An aspartate, the second of an adjacent pair, places its negative charge in a loop of the target, a DUF4288 domain-containing protein from Gammaproteobacteria. Elsewhere the site offers aromatic, aliphatic and basic side chains. The binder is a nanobody, numbered sequentially along its chain. Every structure and binding effect described here is computed, and none is measured.

Target sequence: MLGLVKGNDQTIGFVYYCLLCGVINMDEVNRWAEKVIGENEVSDLPDYIFDLIDFKGEVTELRRLIGLFPSWECTKAQDRAVCGIAVKRGEKLSQDDVSFNEEQALEALKKHPEIEKLFRETFPFIDL

Starting nanobody: EVQLVESGGGLVQAGGSLRLSCVASGIDSNMIKMAWYRQPPGNERDWVATIRVTDTSYADSVKGRFTVSRDNAKNTLYLQMNSLEPEDTATYYCWDKFLAIWGQGTLVTVSS

Predicted complex (target, then binder):
Amino acid sequence: MLGLVKGNDQTIGFVYYCLLCGVINMDEVNRWAEKVIGENEVSDLPDYIFDLIDFKGEVTELRRLIGLFPSWECTKAQDRAVCGIAVKRGEKLSQDDVSFNEEQALEALKKHPEIEKLFRETFPFIDL
Amino acid sequence: EVQLVESGGGLVQAGGSLRLSCVASGIDSNMIKMAWYRQPPGNERDWVATIRVTDTSYADSVKGRFTVSRDNAKNTLYLQMNSLEPEDTATYYCWDKFLAIWGQGTLVTVSS
Repeated sequence: MLGLVKGNDQTIGFVYYCLLCGVINMDEVNRWAEKVIGENEVSDLPDYIFDLIDFKGEVTELRRLIGLFPSWECTKAQDRAVCGIAVKRGEKLSQDDVSFNEEQALEALKKHPEIEKLFRETFPFIDL
Repeated sequence: EVQLVESGGGLVQAGGSLRLSCVASGIDSNMIKMAWYRQPPGNERDWVATIRVTDTSYADSVKGRFTVSRDNAKNTLYLQMNSLEPEDTATYYCWDKFLAIWGQGTLVTVSS
């Protein structure tokens, strides 16, 4: 249901994916953690969520803190849509990262409203 | 400990082919975004190819000759290099974005 633990990690997987792909920054991960704490019973949350509210370390430290390798499964088209969110937020795409340009990423986002919905639900504090 | 180990390099004649492997060990892999780089003797490390989910991209100098692929069951990234040229001589490195680590490299020498 929450998607925050091994065996059911899609929510933390999406957050981690967005962070590492430059769609969000660490401050936004901190704010997401605050949202999660505010919306749920403390007893339902894994301990690492509480450590994330002020975490400022490196990615390897973040992964160790979470205690699992979070995964979010997506199609190639959905990945392009996520890049479209990054483009809407002012990021540039480079050829050593992706095979497509900003216009293609934005078009993929239009074709995949489920990705924009997931992003807005996950990060309602971000004005997209 | 998490490691990337490249293999498959060696000496090959121009026009020949090699397949490089990069095996990730020490994790239940999340190898979604990986890349190959190469460092020619006396030069900087240059980007060669990237695989992101299933999407692939290539430097112009290798398009049509090199193919990157991944076998998730074996935690292995591959680089199939065809129609090799002496200018492809370099140490080839794999890179995992999510792990933020490099392999130690495998040397490819292409003789004329």

Each trial is compared with the parent, the best design so far, which at first is the starting nanobody.

In trial 1, the sequence containing D55Q and S57N, both in CDR2, is predicted to bind more loosely. The parent's D55 lies against target K76 and hydrogen-bonds to target S99, which S57 also touches. Removing a negative charge beside a lysine may be costly, but the variant has no reliable pose to confirm this.

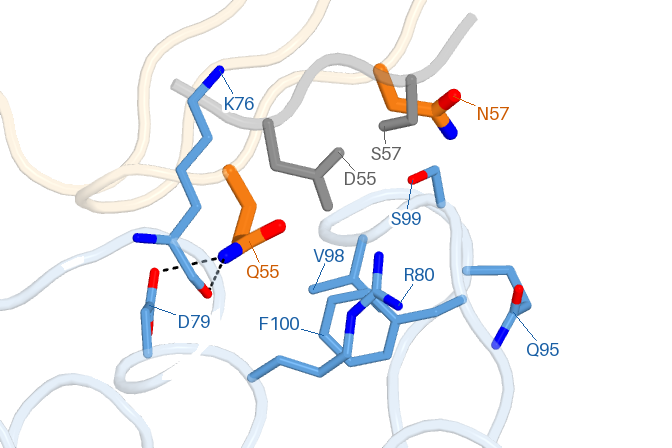
D55Q and S57N near target K76 and S99, with old side chains gray, new ones orange and target residues blue. Each close-up shows one of several predicted models, with close polar atoms joined by dashes; the discussion ignores those that don't recur across predictions.

Provided D55W and the CDR3 substitution L99D are present, the modelled hold loosens greatly. An indole replaces the acid beside target K76, and an acid replaces the leucine against target R63. No dependable pose shows which matters more.

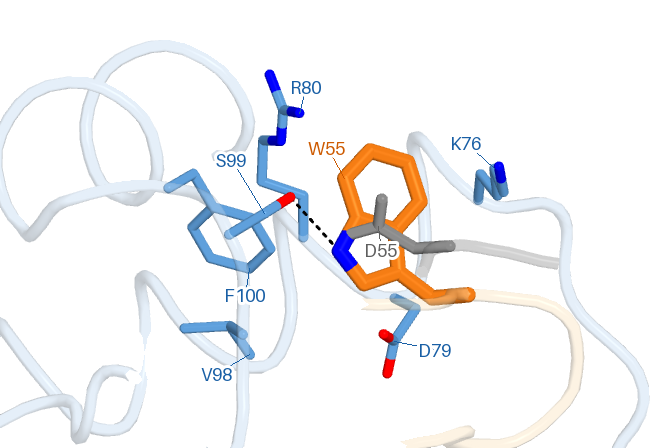
D55W near target K76, R80 and S99.

Under I32A and S57R, predicted affinity moves downward. Alanine shortens a CDR1 side chain resting on target Y17, while arginine brings bulk and charge beside target S99. Either could disturb the fit, but the variant's placement is uncertain.

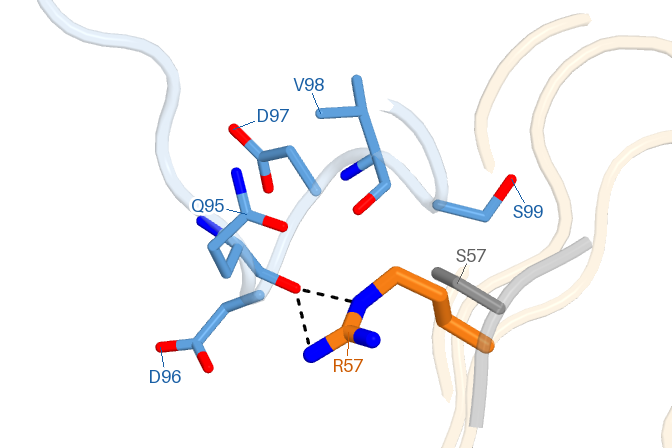
S57R beside the target loop from Q95 to S99.

The sequence containing D28N and L99T is expected to bind more loosely. D28, in CDR1, has no lasting contact, whereas L99 leans on target R63. Threonine offers less nonpolar surface, although the model cannot place this variant with confidence.

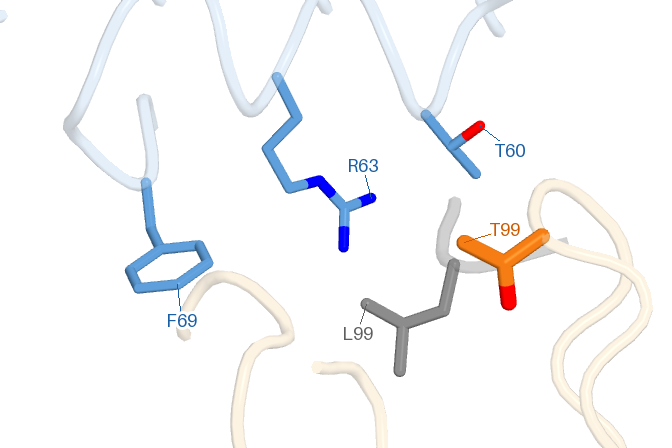
L99T near target T60, R63 and F69.

With T50R and F98W present, the computed hold loosens. The parent's T50 hydrogen-bonds to the backbone of target D96, and its F98 nestles among target Y16, Y17, L20 and C21. Both replacements are larger, so crowding is plausible, though no firm pose demonstrates it.

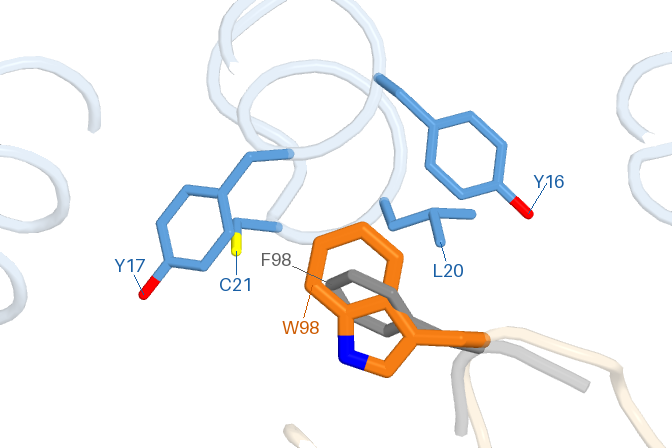
F98W among target Y16, Y17, L20 and C21.

Under I27A and R52I, predicted affinity falls steeply. I27 touches target F69, and R52, in CDR2, forms salt bridges with target D79 and D97. The variant's pose is unresolved, but isoleucine cannot pair with either acid, which suggests a cause.

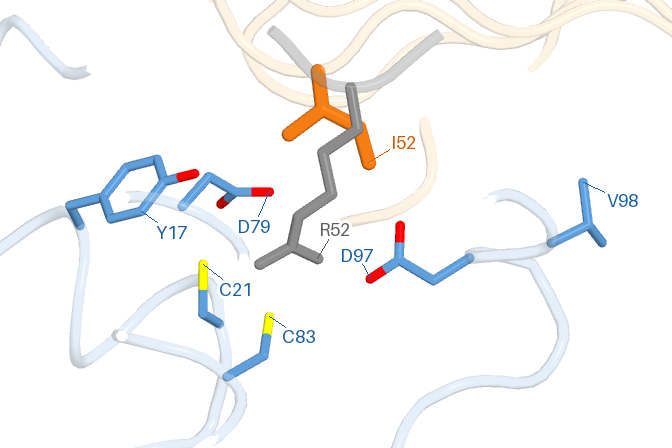
R52I near target D79, D97 and V98.

The sequence containing D28Q and S57D is predicted to bind far more loosely. Of the two original residues, only S57 steadily touches the target, at S99. A new acid might be repelled by that acidic loop, an inference with no trustworthy pose behind it.

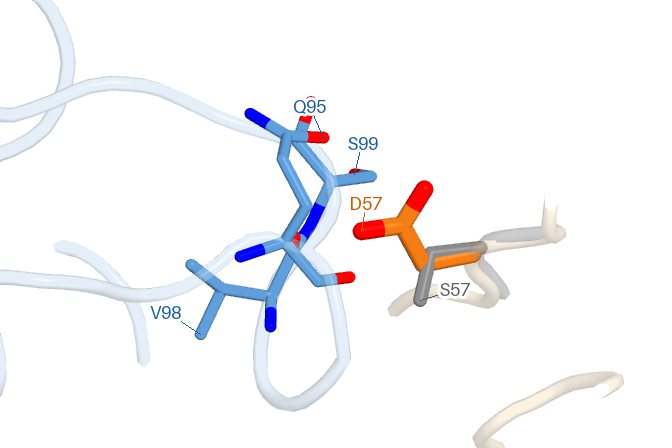
S57D near target Q95, V98 and S99, with the variant laid onto the parent's pose.

Provided R52G and F98L are present, the modelled hold loosens sharply. Glycine removes the charge that pairs with target D79 and D97, and leucine removes the ring beside target Y16 and Y17. No convincing pose emerges, and the starting design remains the parent.

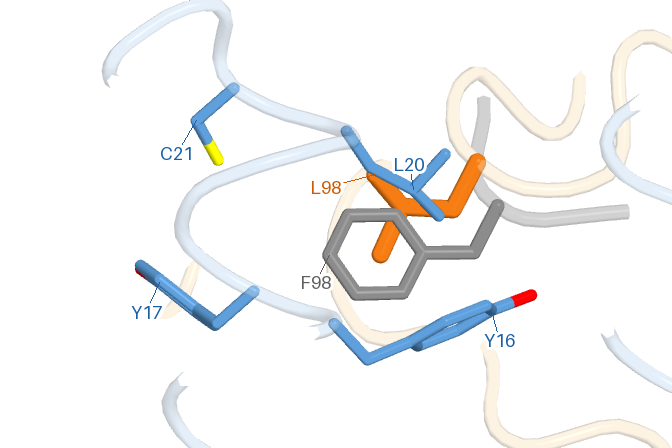
F98L near target Y16, Y17, L20 and C21, with the variant laid onto the parent's pose.

Under M34T and A100Y, predicted affinity moves upward. Position 34 makes no steady contact before or after. In CDR3, however, tyrosine reaches target V59 and T60, which alanine does not. The binder's V53 also meets target K76, and its K97 hydrogen-bonds to the backbone of target L20. The added ring is a plausible cause, though not tested alone, and both substitutions are carried forward.

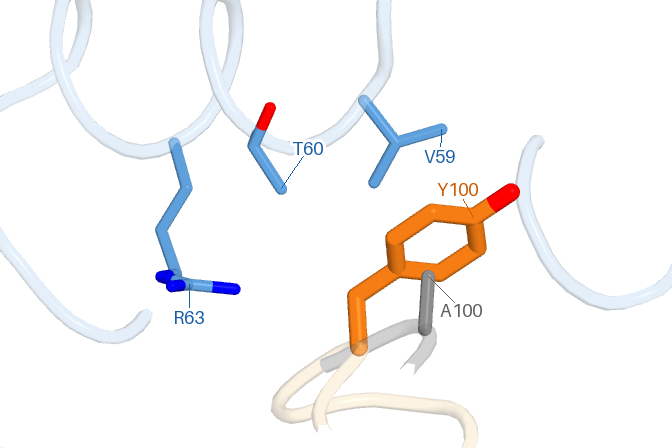
A100Y beside target V59, T60 and R63.

The sequence containing F98R and Y100L is expected to bind more loosely. Arginine keeps the backbone hydrogen bond to target Y16 but loses phenylalanine's contacts with target Y17 and C21. L100 still covers target V59 and T60 and adds L20, so a charge in a largely nonpolar patch seems the likelier fault.

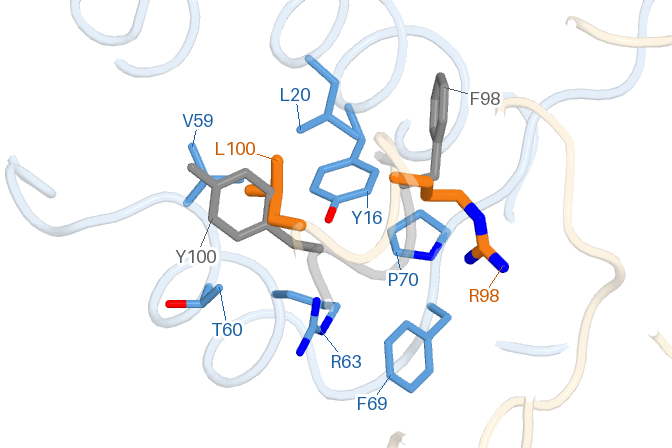
F98R and Y100L near target Y16, L20, V59 and T60.

Provided V53F is present, the computed hold tightens greatly. Valine touches target K76 and D79, and phenylalanine extends this CDR2 contact to C74 and T75. The neighboring T54 gains a hydrogen bond to target K76, and R52 gains one to the backbone of target D97. The broad ring probably covers surface beyond valine's reach. This single substitution earns the credit and joins the parent.

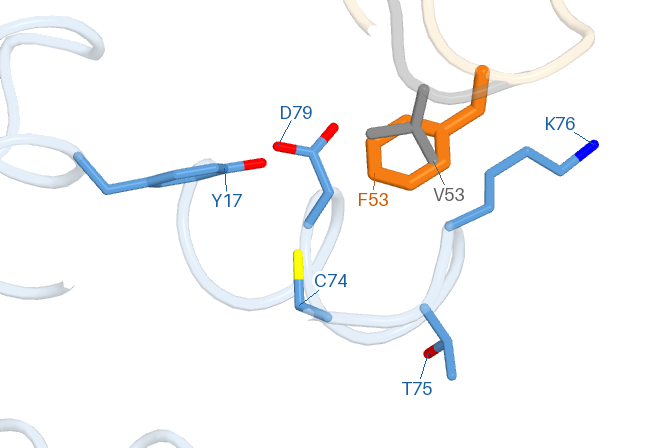
V53F against target C74, T75, K76 and D79.

Under K97Y and F98V, predicted affinity moves downward. The binder's K97 forms a salt bridge with target D97 and hydrogen-bonds to the backbone of target L20; tyrosine trades these for a bond to the backbone of target D96. Valine only grazes target Y16 and L20. CDR3 thus gives up both an ion pair and aromatic packing.

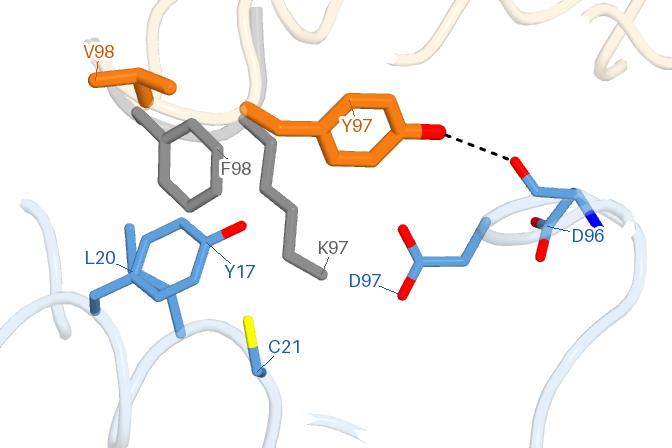
K97Y and F98V near target L20, C21, D96 and D97.

The sequence containing L99G and Y100N is predicted to bind far more loosely. Glycine retains the backbone hydrogen bond to target R63 but loses leucine's contact with target F69. Asparagine merely brushes target T60, where tyrosine rests on L20 and V59. Lost nonpolar contact, perhaps with a more flexible loop, would account for this.

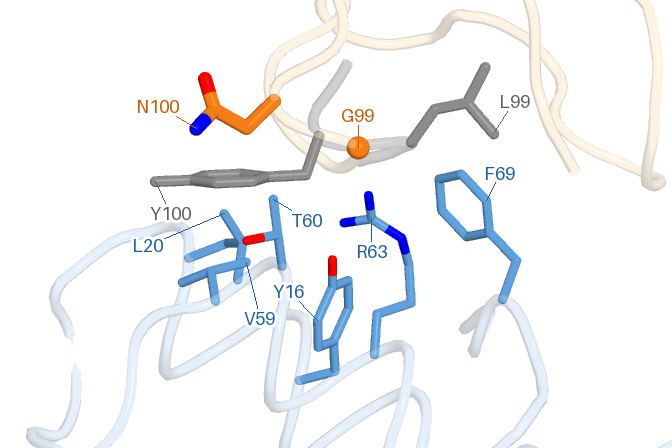
L99G and Y100N near target L20, V59, R63 and F69.

With I32F and L99A present, the modelled hold tightens, and both pass into the parent. Position 32 now has no steady contact with either side chain. Alanine preserves leucine's backbone bond to target R63 and its contact with F69, so a methyl group appears sufficient. The binder's F98 also reaches target F69, and its K33 hydrogen-bonds to target Y17. Any benefit looks indirect.

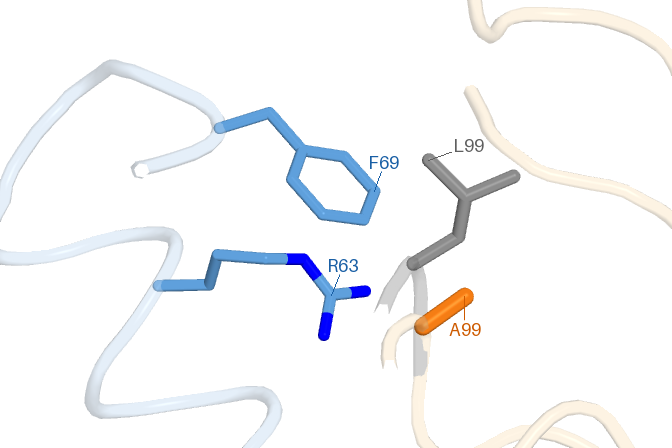
L99A beside target R63 and F69.

Under R52V and A99L, predicted affinity drops steeply. Valine forfeits the salt bridges to target D79 and D97 and scarcely reaches C74. The pose shifts, and although the binder's K33 takes over both acids, its W47 and T50 lose target D96. Leucine keeps alanine's contacts and serves in earlier parents, which points to the missing arginine.

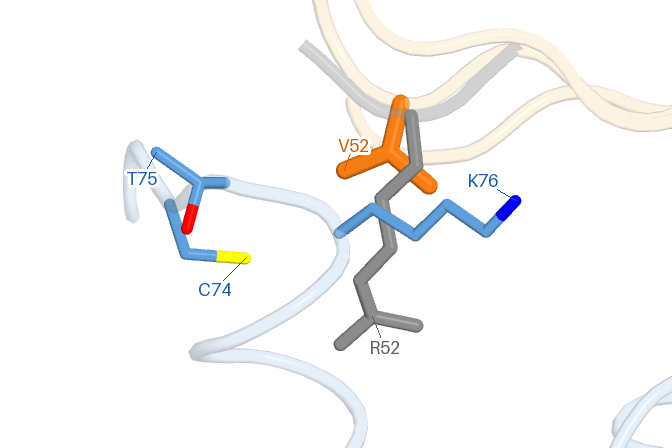
R52V near target C74, T75 and K76, with the parent laid onto the new pose.

The sequence containing F53V and Y100L is expected to bind far more loosely. Valine loses target T75, the binder's T54 loses its bond to target K76, and leucine exchanges target L20 for T60. Reversing V53F could explain much of this, leaving the share of Y100L unclear.

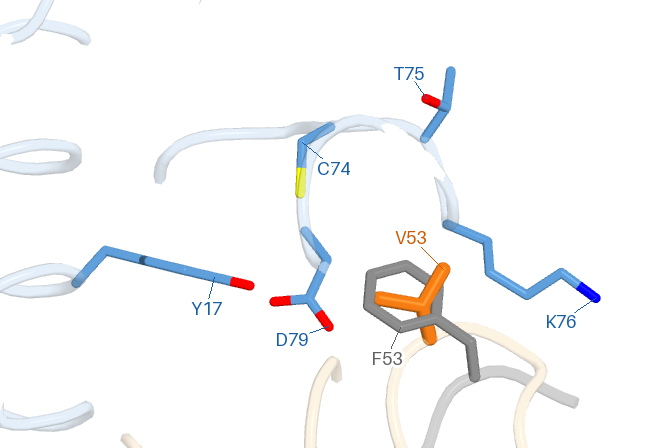
F53V beside target C74, T75, K76 and D79.

Provided T54Y and A99E are present, the computed hold loosens greatly. Tyrosine abandons threonine's hydrogen bond to target K76 and lies against C74. Glutamate forms a salt bridge with target R63 but loses the backbone bond to it and the contact with F69. The pose shifts, and the new ion pair apparently fails to compensate.

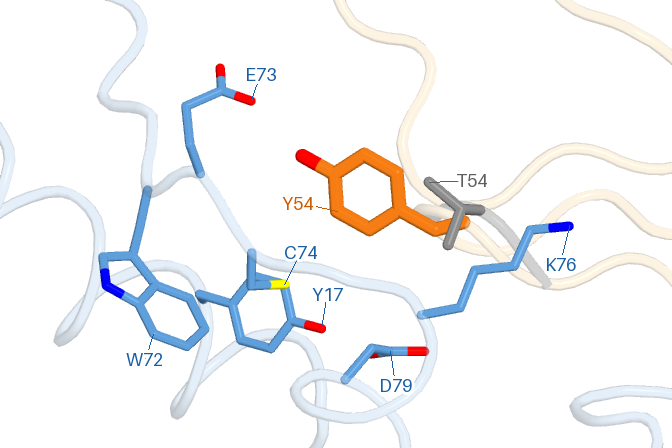
T54Y near target C74 and K76, with the parent laid onto the new pose.

Under D28P and K33Q, predicted affinity moves upward, and both are kept. Proline settles against target F69 and S71, where aspartate has no steady contact, while glutamine gives up lysine's hold on target Y17. Nearby, the binder's N30 hydrogen-bonds to target S71 and the backbone of W72, and its M31 meets target Y16. Proline may stiffen CDR1 in a useful shape, although its effect is not isolated.

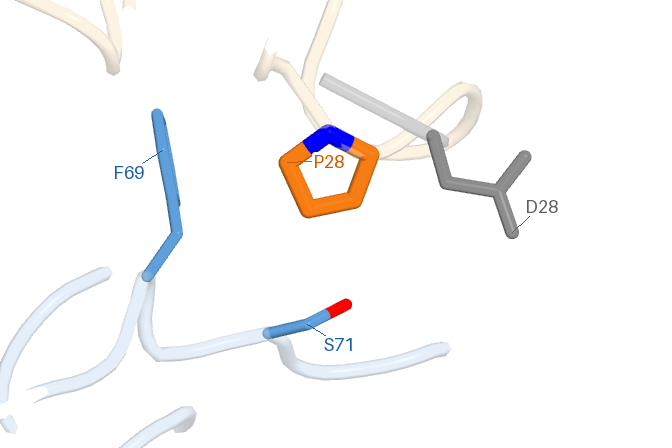
D28P against target F69 and S71.

This design is the best overall. It carries D28P, I32F, K33Q, M34T, V53F, L99A and A100Y, has a confidently modelled interface, and is predicted to bind far more tightly than the starting nanobody.

Final nanobody: EVQLVESGGGLVQAGGSLRLSCVASGIPSNMFQTAWYRQPPGNERDWVATIRFTDTSYADSVKGRFTVSRDNAKNTLYLQMNSLEPEDTATYYCWDKFAYIWGQGTLVTVSS

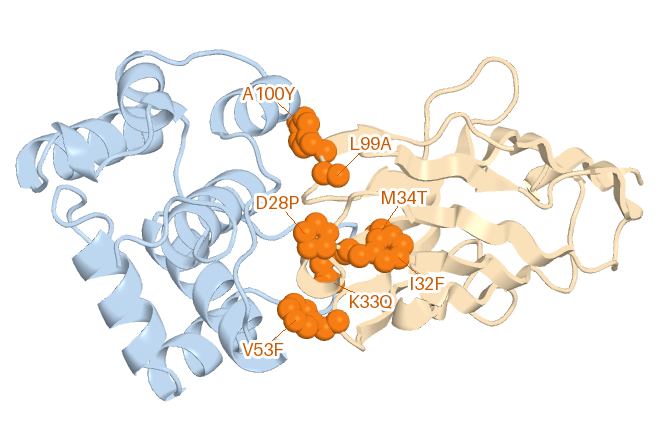
The final complex, with the target pale blue, the binder pale orange and side chains that differ from the start as orange spheres.

For this target, the predictions favor positive charges facing its acids: binder R52 at target D79 and D97, and binder K97 at target D97. They also favor aromatic rings at three binder positions: F53 over target T75, K76 and D79; F98 among target Y17, L20, C21 and F69; and Y100 on target L20 and V59. Only F53 is supported by a substitution made alone.

Around these, the favored binder has T54 and D55 as polar partners for target K76, W47 and T50 against target D96, a small nonpolar residue at 99, and P28, N30 and M31 along the target loop around F69 and S71. The predictions disfavor removing R52, shrinking F53, replacing F98, adding bulk at 54 or 55, and placing an acid at 99, even where it can form a salt bridge.